Student: The target is the DUF192 domain-containing protein from a Microthrixaceae bacterium.
Target sequence: MAWLTRGGEVLASAEVALSRSERRKGLIGRTSLDGVFILEAKSVHTFGVRFPIDVAFCDSTGVVVRIVSMPRNRVCLPVWSAKTAIEAPQGAFHEWSLSEGDQLEIR
Starting nanobody, numbered sequentially along the chain: QVQLAESGGGLVQPGGSLRLSCSASGGTDSIDAMGWYRQAPGKQRELVASITMDGSGKTNYADSVKGRFTISRDNVEKRVYLEMNNLKPEDTAVYYCNARIFLRSYWGQGTQVTVSS

Structure prediction before any mutation:
């Protein structure tokens, strides 16, 4: 089990997509997510996802470069500076006061 | 698993300079970024400087060191350097090399930098 942290503070449990099939499946078929889902990506989509999500895109140093709200059945514009996408249930990032410039880490 | 080795720390007078070096070995092909953090007694570990290990070589500096410290890299040998100029007593800390692979951090053992008259 992995944990998403900011400056040593644990924000959530984290699932990390390690394989190509895990990245492609993402959250398809799920009705909820208890923590965050993390994958290497510059863009995400919500086709087949049954709940709204928010997505934070991080560069290779773990710095948040963009946060987007994703309704169902959408594709976001690619974030070319991103290395990682972090998917969370809608509202989670607001709860943590997550903003661009925050540096994130998994542990 | 990646291993990091720091060198170059020491004792220096205010206004002096030091150059830190860090080499990475073991599983280095997937390193996304390297950098330096520091921790003074009783304080939390803080970022000093980072550099991406992709083609861009993008750098980031803490405000407290901008204009005085310079990070550089050898992306082939997976080494990073921190050139520290105009050192001040508040720069006294243990300096740690850091490597990031995906969102995970790996740390060196640290090297002491002491700025004192």
């Amino acid at each position: 089990m992995a944990w998403l942290t900011r400056g040593g503070e644990v924000l959530a449990s984290a699932e990390v997509a390690l394989s190509r099939s895990e990245r492609r499946k993402g959250l398809i078929g799920r009705t909820s997510l208890d923590g965050v889902f993390i994958l290497e990506a510059k863009s995400v989509h919500t086709f087949g996802v049954r709940f709204p999500i928010d997505v934070a895109f991080c560069d290779s140093t773990g710095v948040v470069v963009r946060i987007v709200s994703m309704p169902r059945n959408r594709v976001c514009l690619p974030v070319w500076s991103a290395k990682t996408a972090i998917e969370a249930p809608q509202g989670a990032f607001h709860e943590w006061s997550l903003s661009e410039g925050d540096q994130l880490e998994i542990r | 698993q990646v291993q990091l080795a720091e060198s170059g720390g020491g004792l220096v007078q205010p206004g002096g300079s030091l150059r830190l070096s860090c080499s990475a070995s073991g599983g280095t092909d997937s390193i996304d970024a390297m950098g330096w953090y520091r921790q003074a007694p009783g304080k939390q570990r803080e970022l000093v400087a980072s550099i991406t290990m992709d083609g861009s070589g993008k750098t980031n500096y803490a405000d407290s060191v901008k204009g005085r410290f310079t990070i550089s890299r050898d992306n082939v040998e997976k080494r990073v350097y921190l050139e520290m100029n105009n050192l001040k007593p508040e720069d006294t800390a243990v300096y740690y090399c850091n490597a990031r692979i995906f969102l995970r951090s790996y740390w060196g053992q640290g090297t002491q930098v002491t700025v004192s008259s």
The structures here are computed models, and every effect on binding is a prediction drawn from them, not a measurement. The first mutation is Leu103→Val in CDR3. What does it do?

Tutor: It is predicted to be harmful. In the template, Leu103 packs on the target's Ile38, Thr84, Ile86, Glu105 and Ile106, and its backbone hydrogen-bonds with the backbone of Ile106. In the mutant, Val103 isn't placed with confidence, so its contacts can't be read. Valine is smaller and branches close to the backbone, so it may fill this greasy patch less well. The template stays as it was.

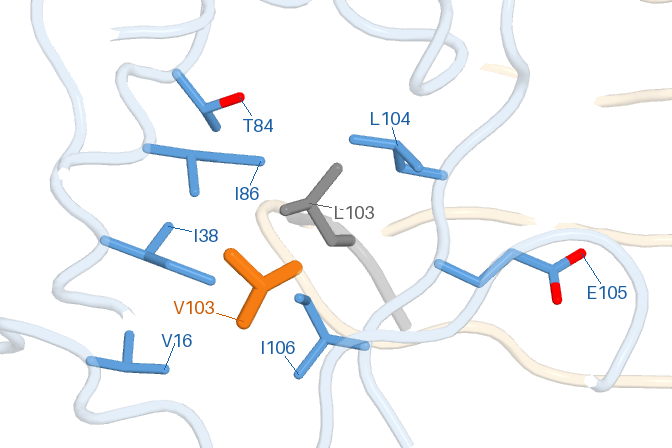
Leu103→Val, with the old side chain in gray, the new one in orange and target residues including Ile38, Thr84, Ile86 and Ile106 in blue. Here and below, any dashes link polar atoms that lie close in one sampled model; the text counts only contacts that most of the models share.

Student: Next is Arg100→Met, also in CDR3. Arg100 looks busy: it hydrogen-bonds to the backbone of the target's Thr61 and Leu104, packs on Thr61 and forms a salt bridge with Glu105.

Tutor: This mutant is predicted to bind better, even though all those polar links go. Met100 simply packs on Thr61 and Glu105. A contact tally alone would not have suggested this. One possible reason is that arginine's charge must shed water to sit at the interface, a cost that uncharged methionine largely avoids. Met100 joins the template.

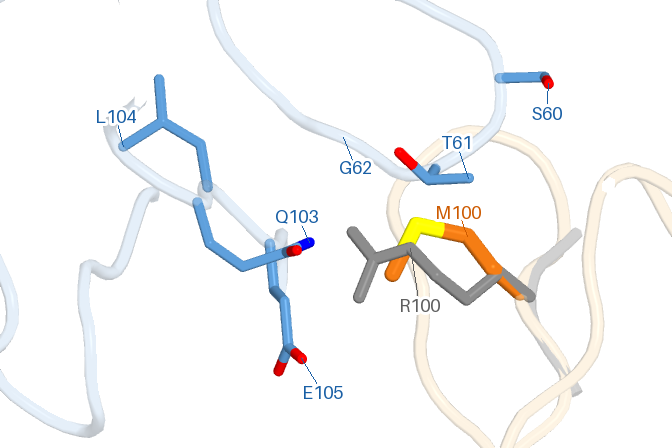
Arg100→Met beside the target's Thr61, Leu104 and Glu105.

Student: With Met100 in place, what about Ser50→Asn in CDR2?

Tutor: Predicted binding is improved again. Ser50 makes only slight contact with the target's Thr61, whereas Asn50 packs against it properly. Elsewhere, the binder's Lys58 gains a salt bridge with the target's Asp59. Asparagine is larger than serine and still polar, which probably suits a threonine on a surface loop. The template now carries Met100 and Asn50.

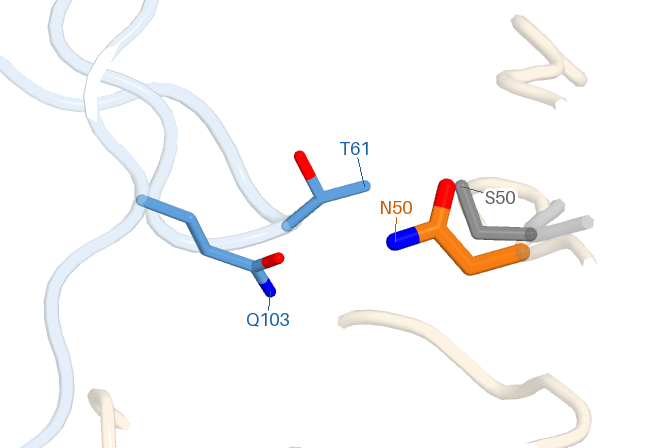
Ser50→Asn, drawn with the target's Thr61 and Gln103.

Student: Back to position 103, this time Leu103→Ile. Isoleucine is as large as leucine, so does size settle it?

Tutor: No, this mutant is predicted to bind much worse. Ile103 keeps the backbone hydrogen bond with Ile106 and the packing on Thr84 and Ile106. It loses Ile38 and Glu105, touching Cys58 and Leu104 instead. Around it, the Lys58 salt bridge with Asp59 disappears, as does Met100's packing on Glu105 and that of Phe102 on Thr84. Valine and isoleucine both branch next to the backbone, so shape may matter here as well as bulk. Leu103 stays in the template.

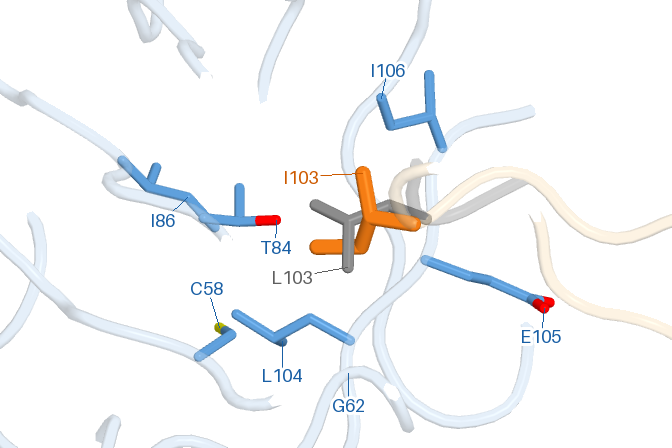
Leu103→Ile near the target's Cys58, Thr84, Leu104, Glu105 and Ile106.

Student: Met100→Tyr would bring an aromatic ring to position 100. How does that fare?

Tutor: It is less likely to bind than the template, by the model. Locally Tyr100 looks well occupied: it packs on the target's Ser60, Thr61 and Gly62 and hydrogen-bonds to the backbone of Leu104. But Met100's packing on Glu105 is gone, and so are Asn50's packing on Thr61 and Lys58's salt bridge with Asp59. The bulkier ring may be disturbing its neighbours. Met100 remains.

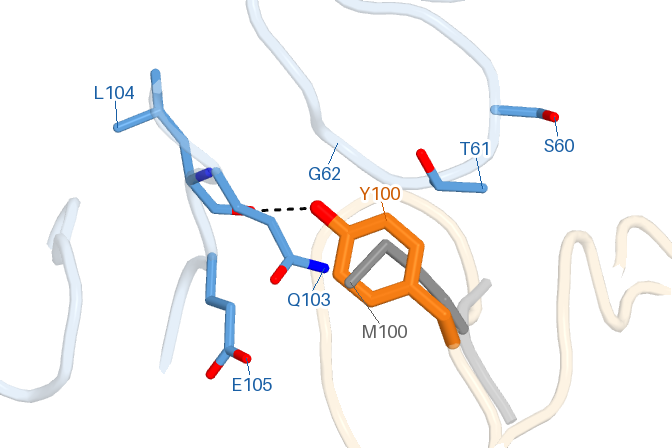
Met100→Tyr against the target's Ser60, Thr61, Gly62 and Leu104.

Student: Now Thr52→Ser in CDR2, which takes away one methyl group. Thr52 packs on the target's Ser60.

Tutor: The mutation is predicted to be very helpful. Ser52 itself only grazes Ser60 and Thr61, so the gains lie elsewhere: Tyr37 hydrogen-bonds to Glu105, Asn50 to Gln103, and Asn60 to Thr61. There are losses too, as Met100 no longer packs on Thr61 or Glu105, and Phe102 leaves Ile38. The smaller side chain may give its neighbours room to settle into those polar contacts. The template now has Met100, Asn50 and Ser52.

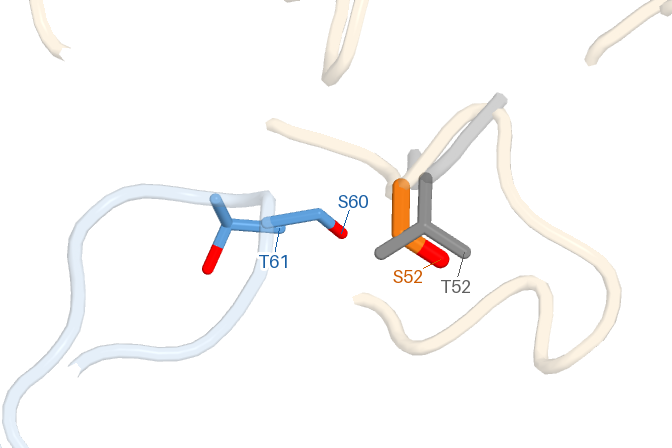
Thr52→Ser beside the target's Ser60 and Thr61.

Student: On that template, consider Ala33→Gly in CDR1. It is another trim, by a single methyl.

Tutor: Here predicted binding is reduced. Ala33 packs on the target's Thr61, while Gly33 makes only a faint contact with Ser60. Met100 regains Thr61, Phe102 regains Ile38 and Leu103 regains Ile86, but Tyr37 loses its hydrogen bond to Glu105. Glycine has no side chain to pack and makes the backbone more flexible, and either could contribute. Ala33 is kept.

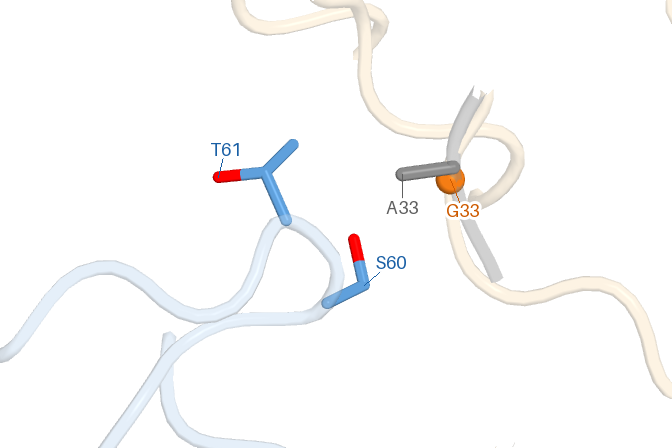
Ala33→Gly with the target's Ser60 and Thr61.

Student: What happens with Asp32→Tyr, also in CDR1?

Tutor: The mutant is predicted to bind much worse. Asp32 packs on the target's Ser60 and forms a salt bridge with Lys83. Tyr32 packs on both residues, but it has no charge to pair with the lysine, which is the likeliest reason for the drop. Tyr37's hydrogen bond to Glu105 also goes, although Phe102 gains Ile38 and Leu103 gains Ile86. Asp32 stays.

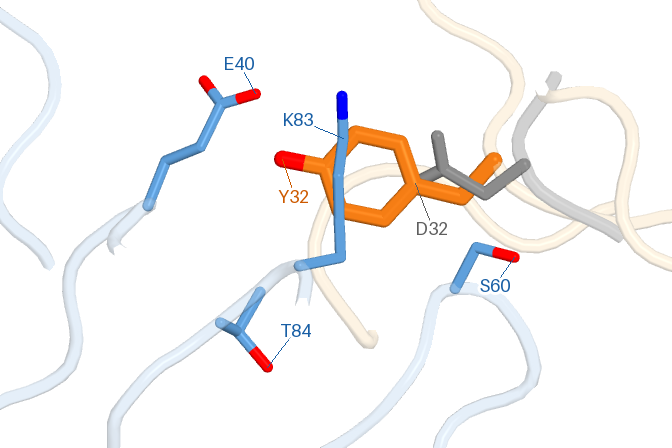
Asp32→Tyr near the target's Ser60 and Lys83.

Student: The template has changed since Leu103→Ile was examined. Does the same mutation behave differently now?

Tutor: It is still predicted to be harmful, though the drop is less severe than before. Ile103 keeps Glu105, Ile106 and the backbone hydrogen bond, gives up Thr84, and adds Cys58 and Leu104. Met100 picks up Thr61 and Phe102 picks up Ile38, while Tyr37 loses Glu105. As before, the shape of isoleucine may fit less well than that of leucine. The template is unchanged.

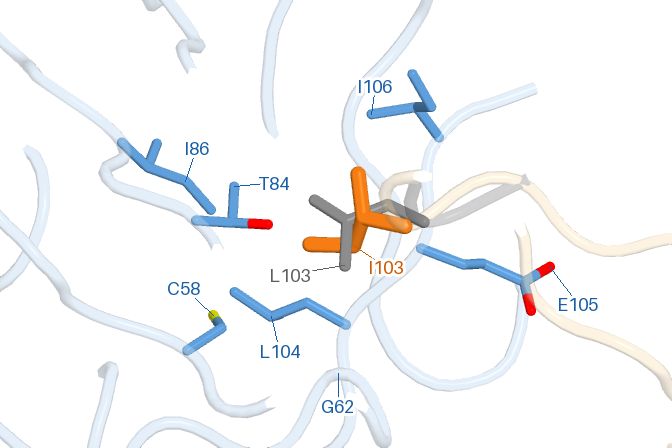
Leu103→Ile on the updated template, with the target's Cys58, Thr84, Leu104, Glu105 and Ile106.

Student: Beside it sits Phe102, which packs on the target's Val16, Leu39, Glu40 and Thr84. How about Phe102→Trp?

Tutor: Trp102 is less likely to bind, by the model. It holds on to Val16, Leu39 and Glu40 and adds Ile38, but loses Thr84. Asp32 also gains packing on Lys83. These contacts are too alike to explain the result; perhaps the larger ring system is a poorer fit. Phe102 stays.

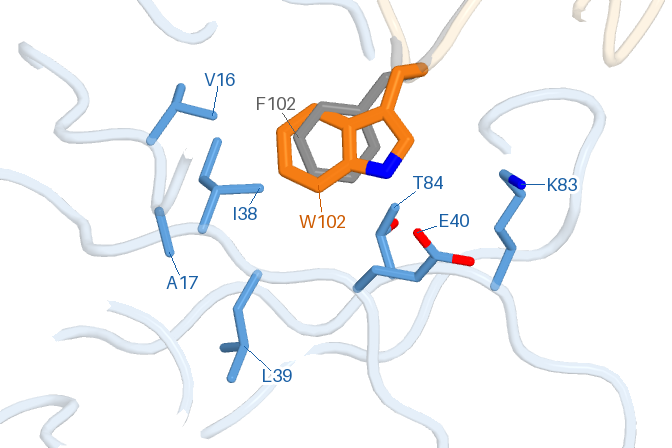
Phe102→Trp among the target's Val16, Ile38, Leu39, Glu40 and Thr84.

Student: Back in CDR2, Ser52→Lys would place a long, positively charged side chain near the target's Ser60 and Thr61.

Tutor: Predicted binding is much reduced. Lys52 packs on Thr61, more than Ser52 manages, and Met100 and Phe102 gain Thr61 and Ile38. Against that, three hydrogen bonds vanish: Tyr37 to Glu105, Asn50 to Gln103, and Asp54 to Ser60. A long side chain may crowd out this polar network. Ser52 is retained.

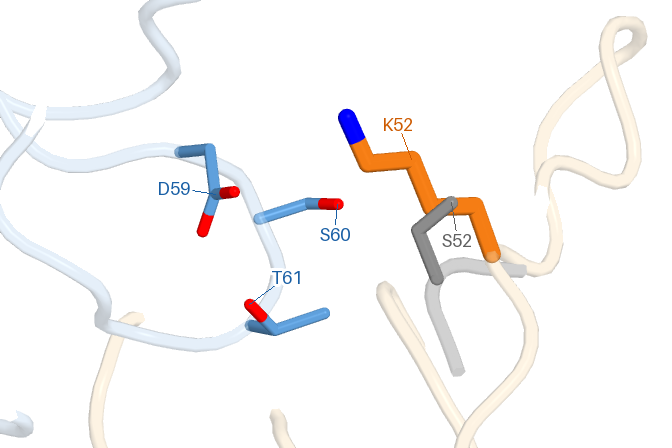
Ser52→Lys with the target's Asp59, Ser60 and Thr61.

Student: And Arg104→Asn in CDR3? Arg104 packs on the target's Ile106.

Tutor: This one is predicted to bind worse. Asn104 barely reaches Ile106, and no other contact changes are seen. Asparagine is shorter and lacks arginine's positive charge, so lost packing is a reasonable explanation, with charge a possible second factor. The template keeps Arg104.

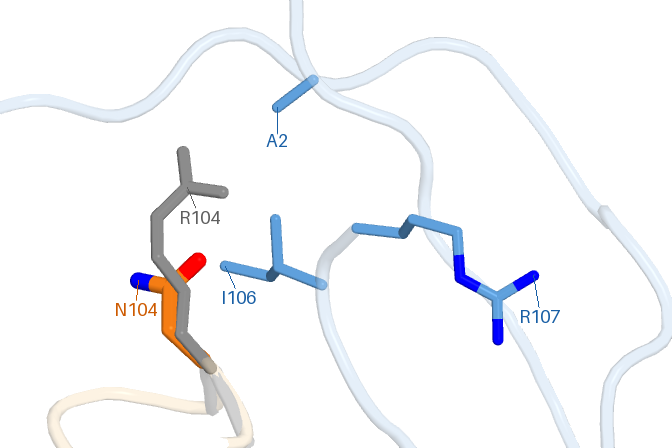
Arg104→Asn beside the target's Ala2, Ile106 and Arg107.

Student: What if position 52 takes a smaller polar residue than lysine, as in Ser52→Asn?

Tutor: The mutation is predicted to be very harmful, despite some attractive new contacts. Asn52 hydrogen-bonds to the target's Ser60, Asp54 forms a salt bridge with Lys83, and Phe102 packs on Ile38. The one listed loss is Tyr37's hydrogen bond to Glu105. That hardly accounts for so large a drop, though asparagine's extra size over serine may again be a problem. Ser52 stays.

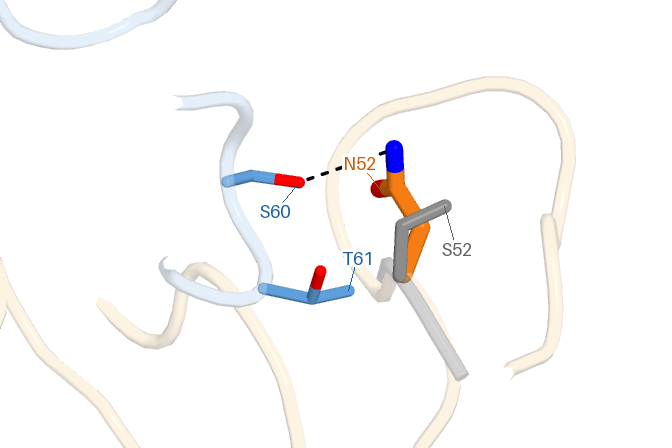
Ser52→Asn near the target's Ser60 and Thr61.

Student: Glycine was one direction at position 33. Ala33→Tyr goes the other way, to a large aromatic.

Tutor: It is much less likely to bind, by the model. Ala33 packs on the target's Thr61, but the model gives no trustworthy placement for Tyr33, so there are no new contacts to interpret. A ring this large may simply not fit where a methyl group sits. Ala33 remains in the template.

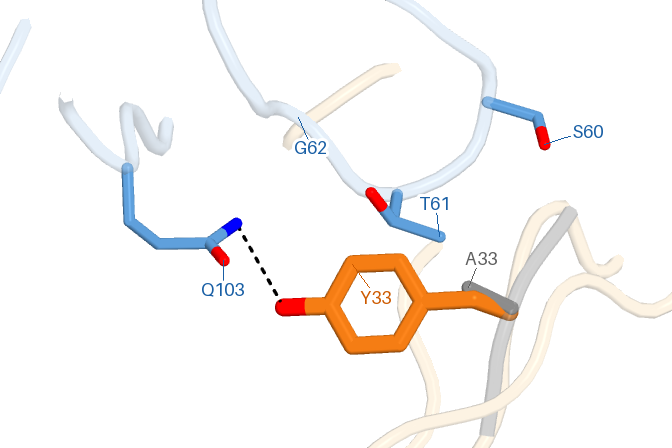
Ala33→Tyr with the target's Ser60, Thr61, Gly62 and Gln103.

Student: Asn50→Gln keeps the same amide group and adds one carbon to the chain. Is that a mild change?

Tutor: Not in the predictions, where binding is much reduced. Gln50 still packs on the target's Thr61 and still hydrogen-bonds to Gln103. Met100 even gains Thr61 and Glu105, and Phe102 gains Ile38. The contacts therefore don't explain the result. The longer, more flexible chain may cost more to hold in place. Asn50 is kept.

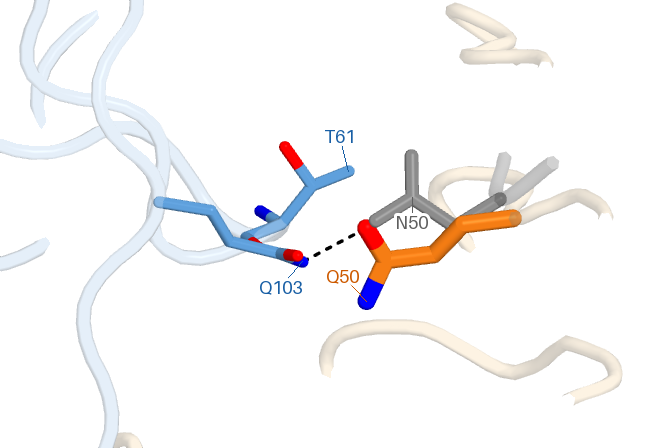
Asn50→Gln facing the target's Thr61 and Gln103.

Student: At position 32, Asp32→Gln stays polar but drops the charge.

Tutor: That mutant is predicted to bind worse. Gln32 keeps the packing on the target's Ser60 but not the salt bridge with Lys83. Leu103 gains Gly62, and Tyr37 loses Glu105. As with tyrosine, the missing negative charge opposite a lysine is the simplest explanation. Asp32 holds its place.

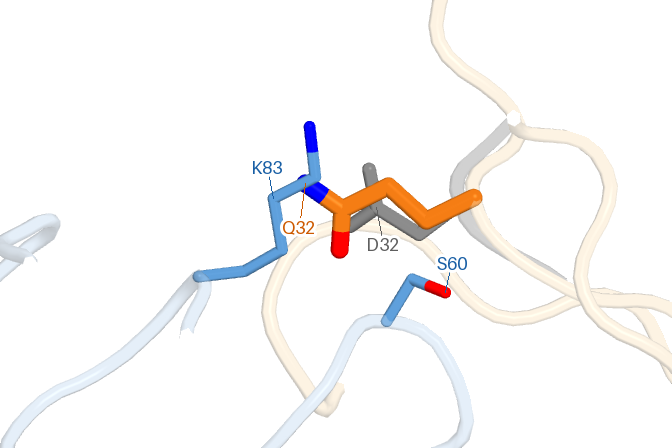
Asp32→Gln beside the target's Ser60 and Lys83.

Student: Arg104→Asp reverses the charge at position 104. What follows?

Tutor: Predicted binding is much worse. Asp104 packs on the target's Ile106 just as Arg104 does, and Phe102 gains Ile38, so contacts offer no explanation. Charge might: the target's Glu105 is next to Ile106 in the chain, and a negative side chain could be unwelcome nearby. Arg104 stays.

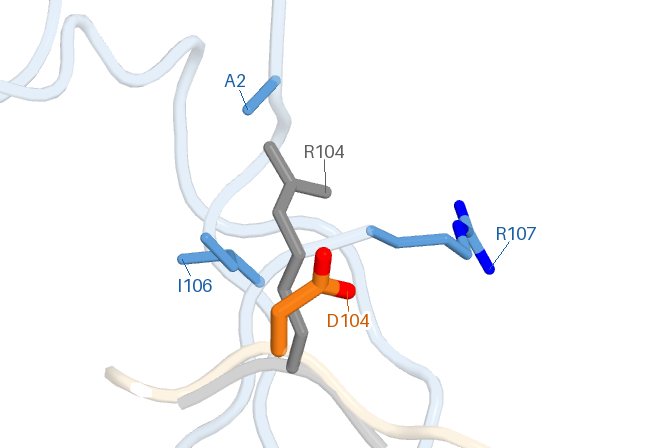
Arg104→Asp with the target's Ala2, Ile106 and Arg107.

Student: And Ser52→Met, a long side chain without charge?

Tutor: It is predicted to be harmful. Met52 packs on the target's Asp59 and Ser60, Met100 gains Thr61, and Asp32 and Asp54 gain packing and a salt bridge, respectively, with Lys83. In exchange, Tyr37 loses Glu105, Asn50 loses Gln103 and Lys58 loses Asp59. Once more, a side chain larger than serine may be upsetting the polar contacts around it. The template is unchanged.

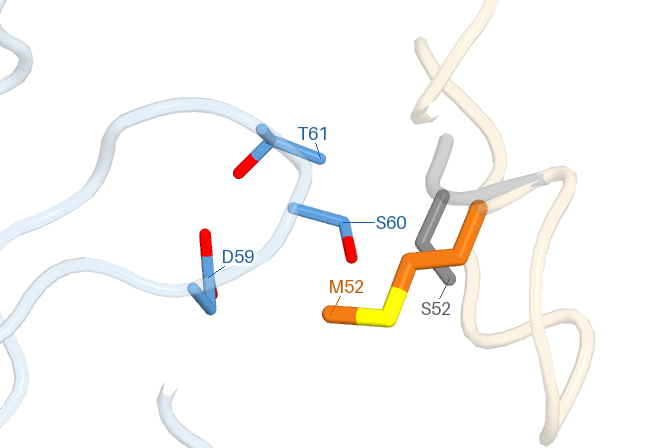
Ser52→Met near the target's Asp59, Ser60 and Thr61.

Student: So which design stands as the best overall?

Tutor: The one carrying Ser50→Asn/Thr52→Ser/Arg100→Met, which is predicted to bind far better than the starting nanobody.
Best design: QVQLAESGGGLVQPGGSLRLSCSASGGTDSIDAMGWYRQAPGKQRELVANISMDGSGKTNYADSVKGRFTISRDNVEKRVYLEMNNLKPEDTAVYYCNAMIFLRSYWGQGTQVTVSS

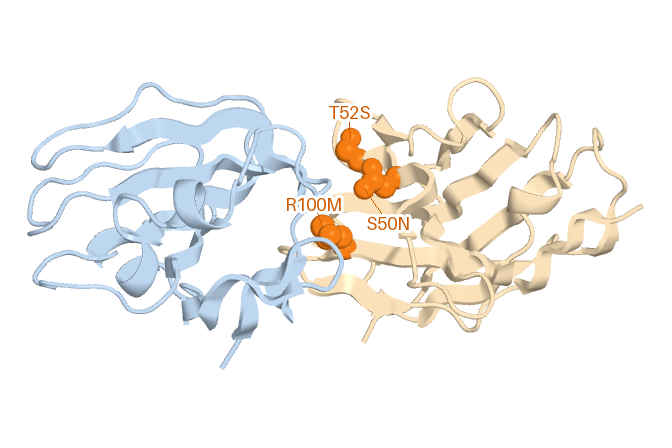
The whole complex, with the target in pale blue, the binder in pale orange and the side chains that differ from the start as orange spheres.

Student: What, then, does this target want from a binder?

Tutor: The predictions favor a greasy CDR3 core. Leu103 sits against Thr84, Glu105 and Ile106, and neither valine nor isoleucine replaces it well. Phe102 covers Val16, Leu39, Glu40 and Thr84, and tryptophan does worse there. Next to them, position 104 favors arginine over asparagine and, more strongly, over aspartate.

At the edge of the site, position 32 wants a negative charge to meet the target's Lys83; both uncharged replacements are predicted to weaken binding. Position 33 wants alanine, since glycine and tyrosine both fare worse. Around Thr61 and Gln103, asparagine is favored at position 50 over the shorter serine and the longer glutamine. Position 52 wants serine: threonine, asparagine, lysine and methionine are all larger, and all are predicted to be worse. At position 100, methionine is preferred to arginine and tyrosine, though its own contacts are few in the best design, so the reason remains open.

The thing to avoid is judging a mutation by its own new contacts. Several mutants gain packing or a hydrogen bond and are still predicted to bind worse, often as Tyr37's link to Glu105 disappears. That link may matter, but no mutation tests Tyr37 directly.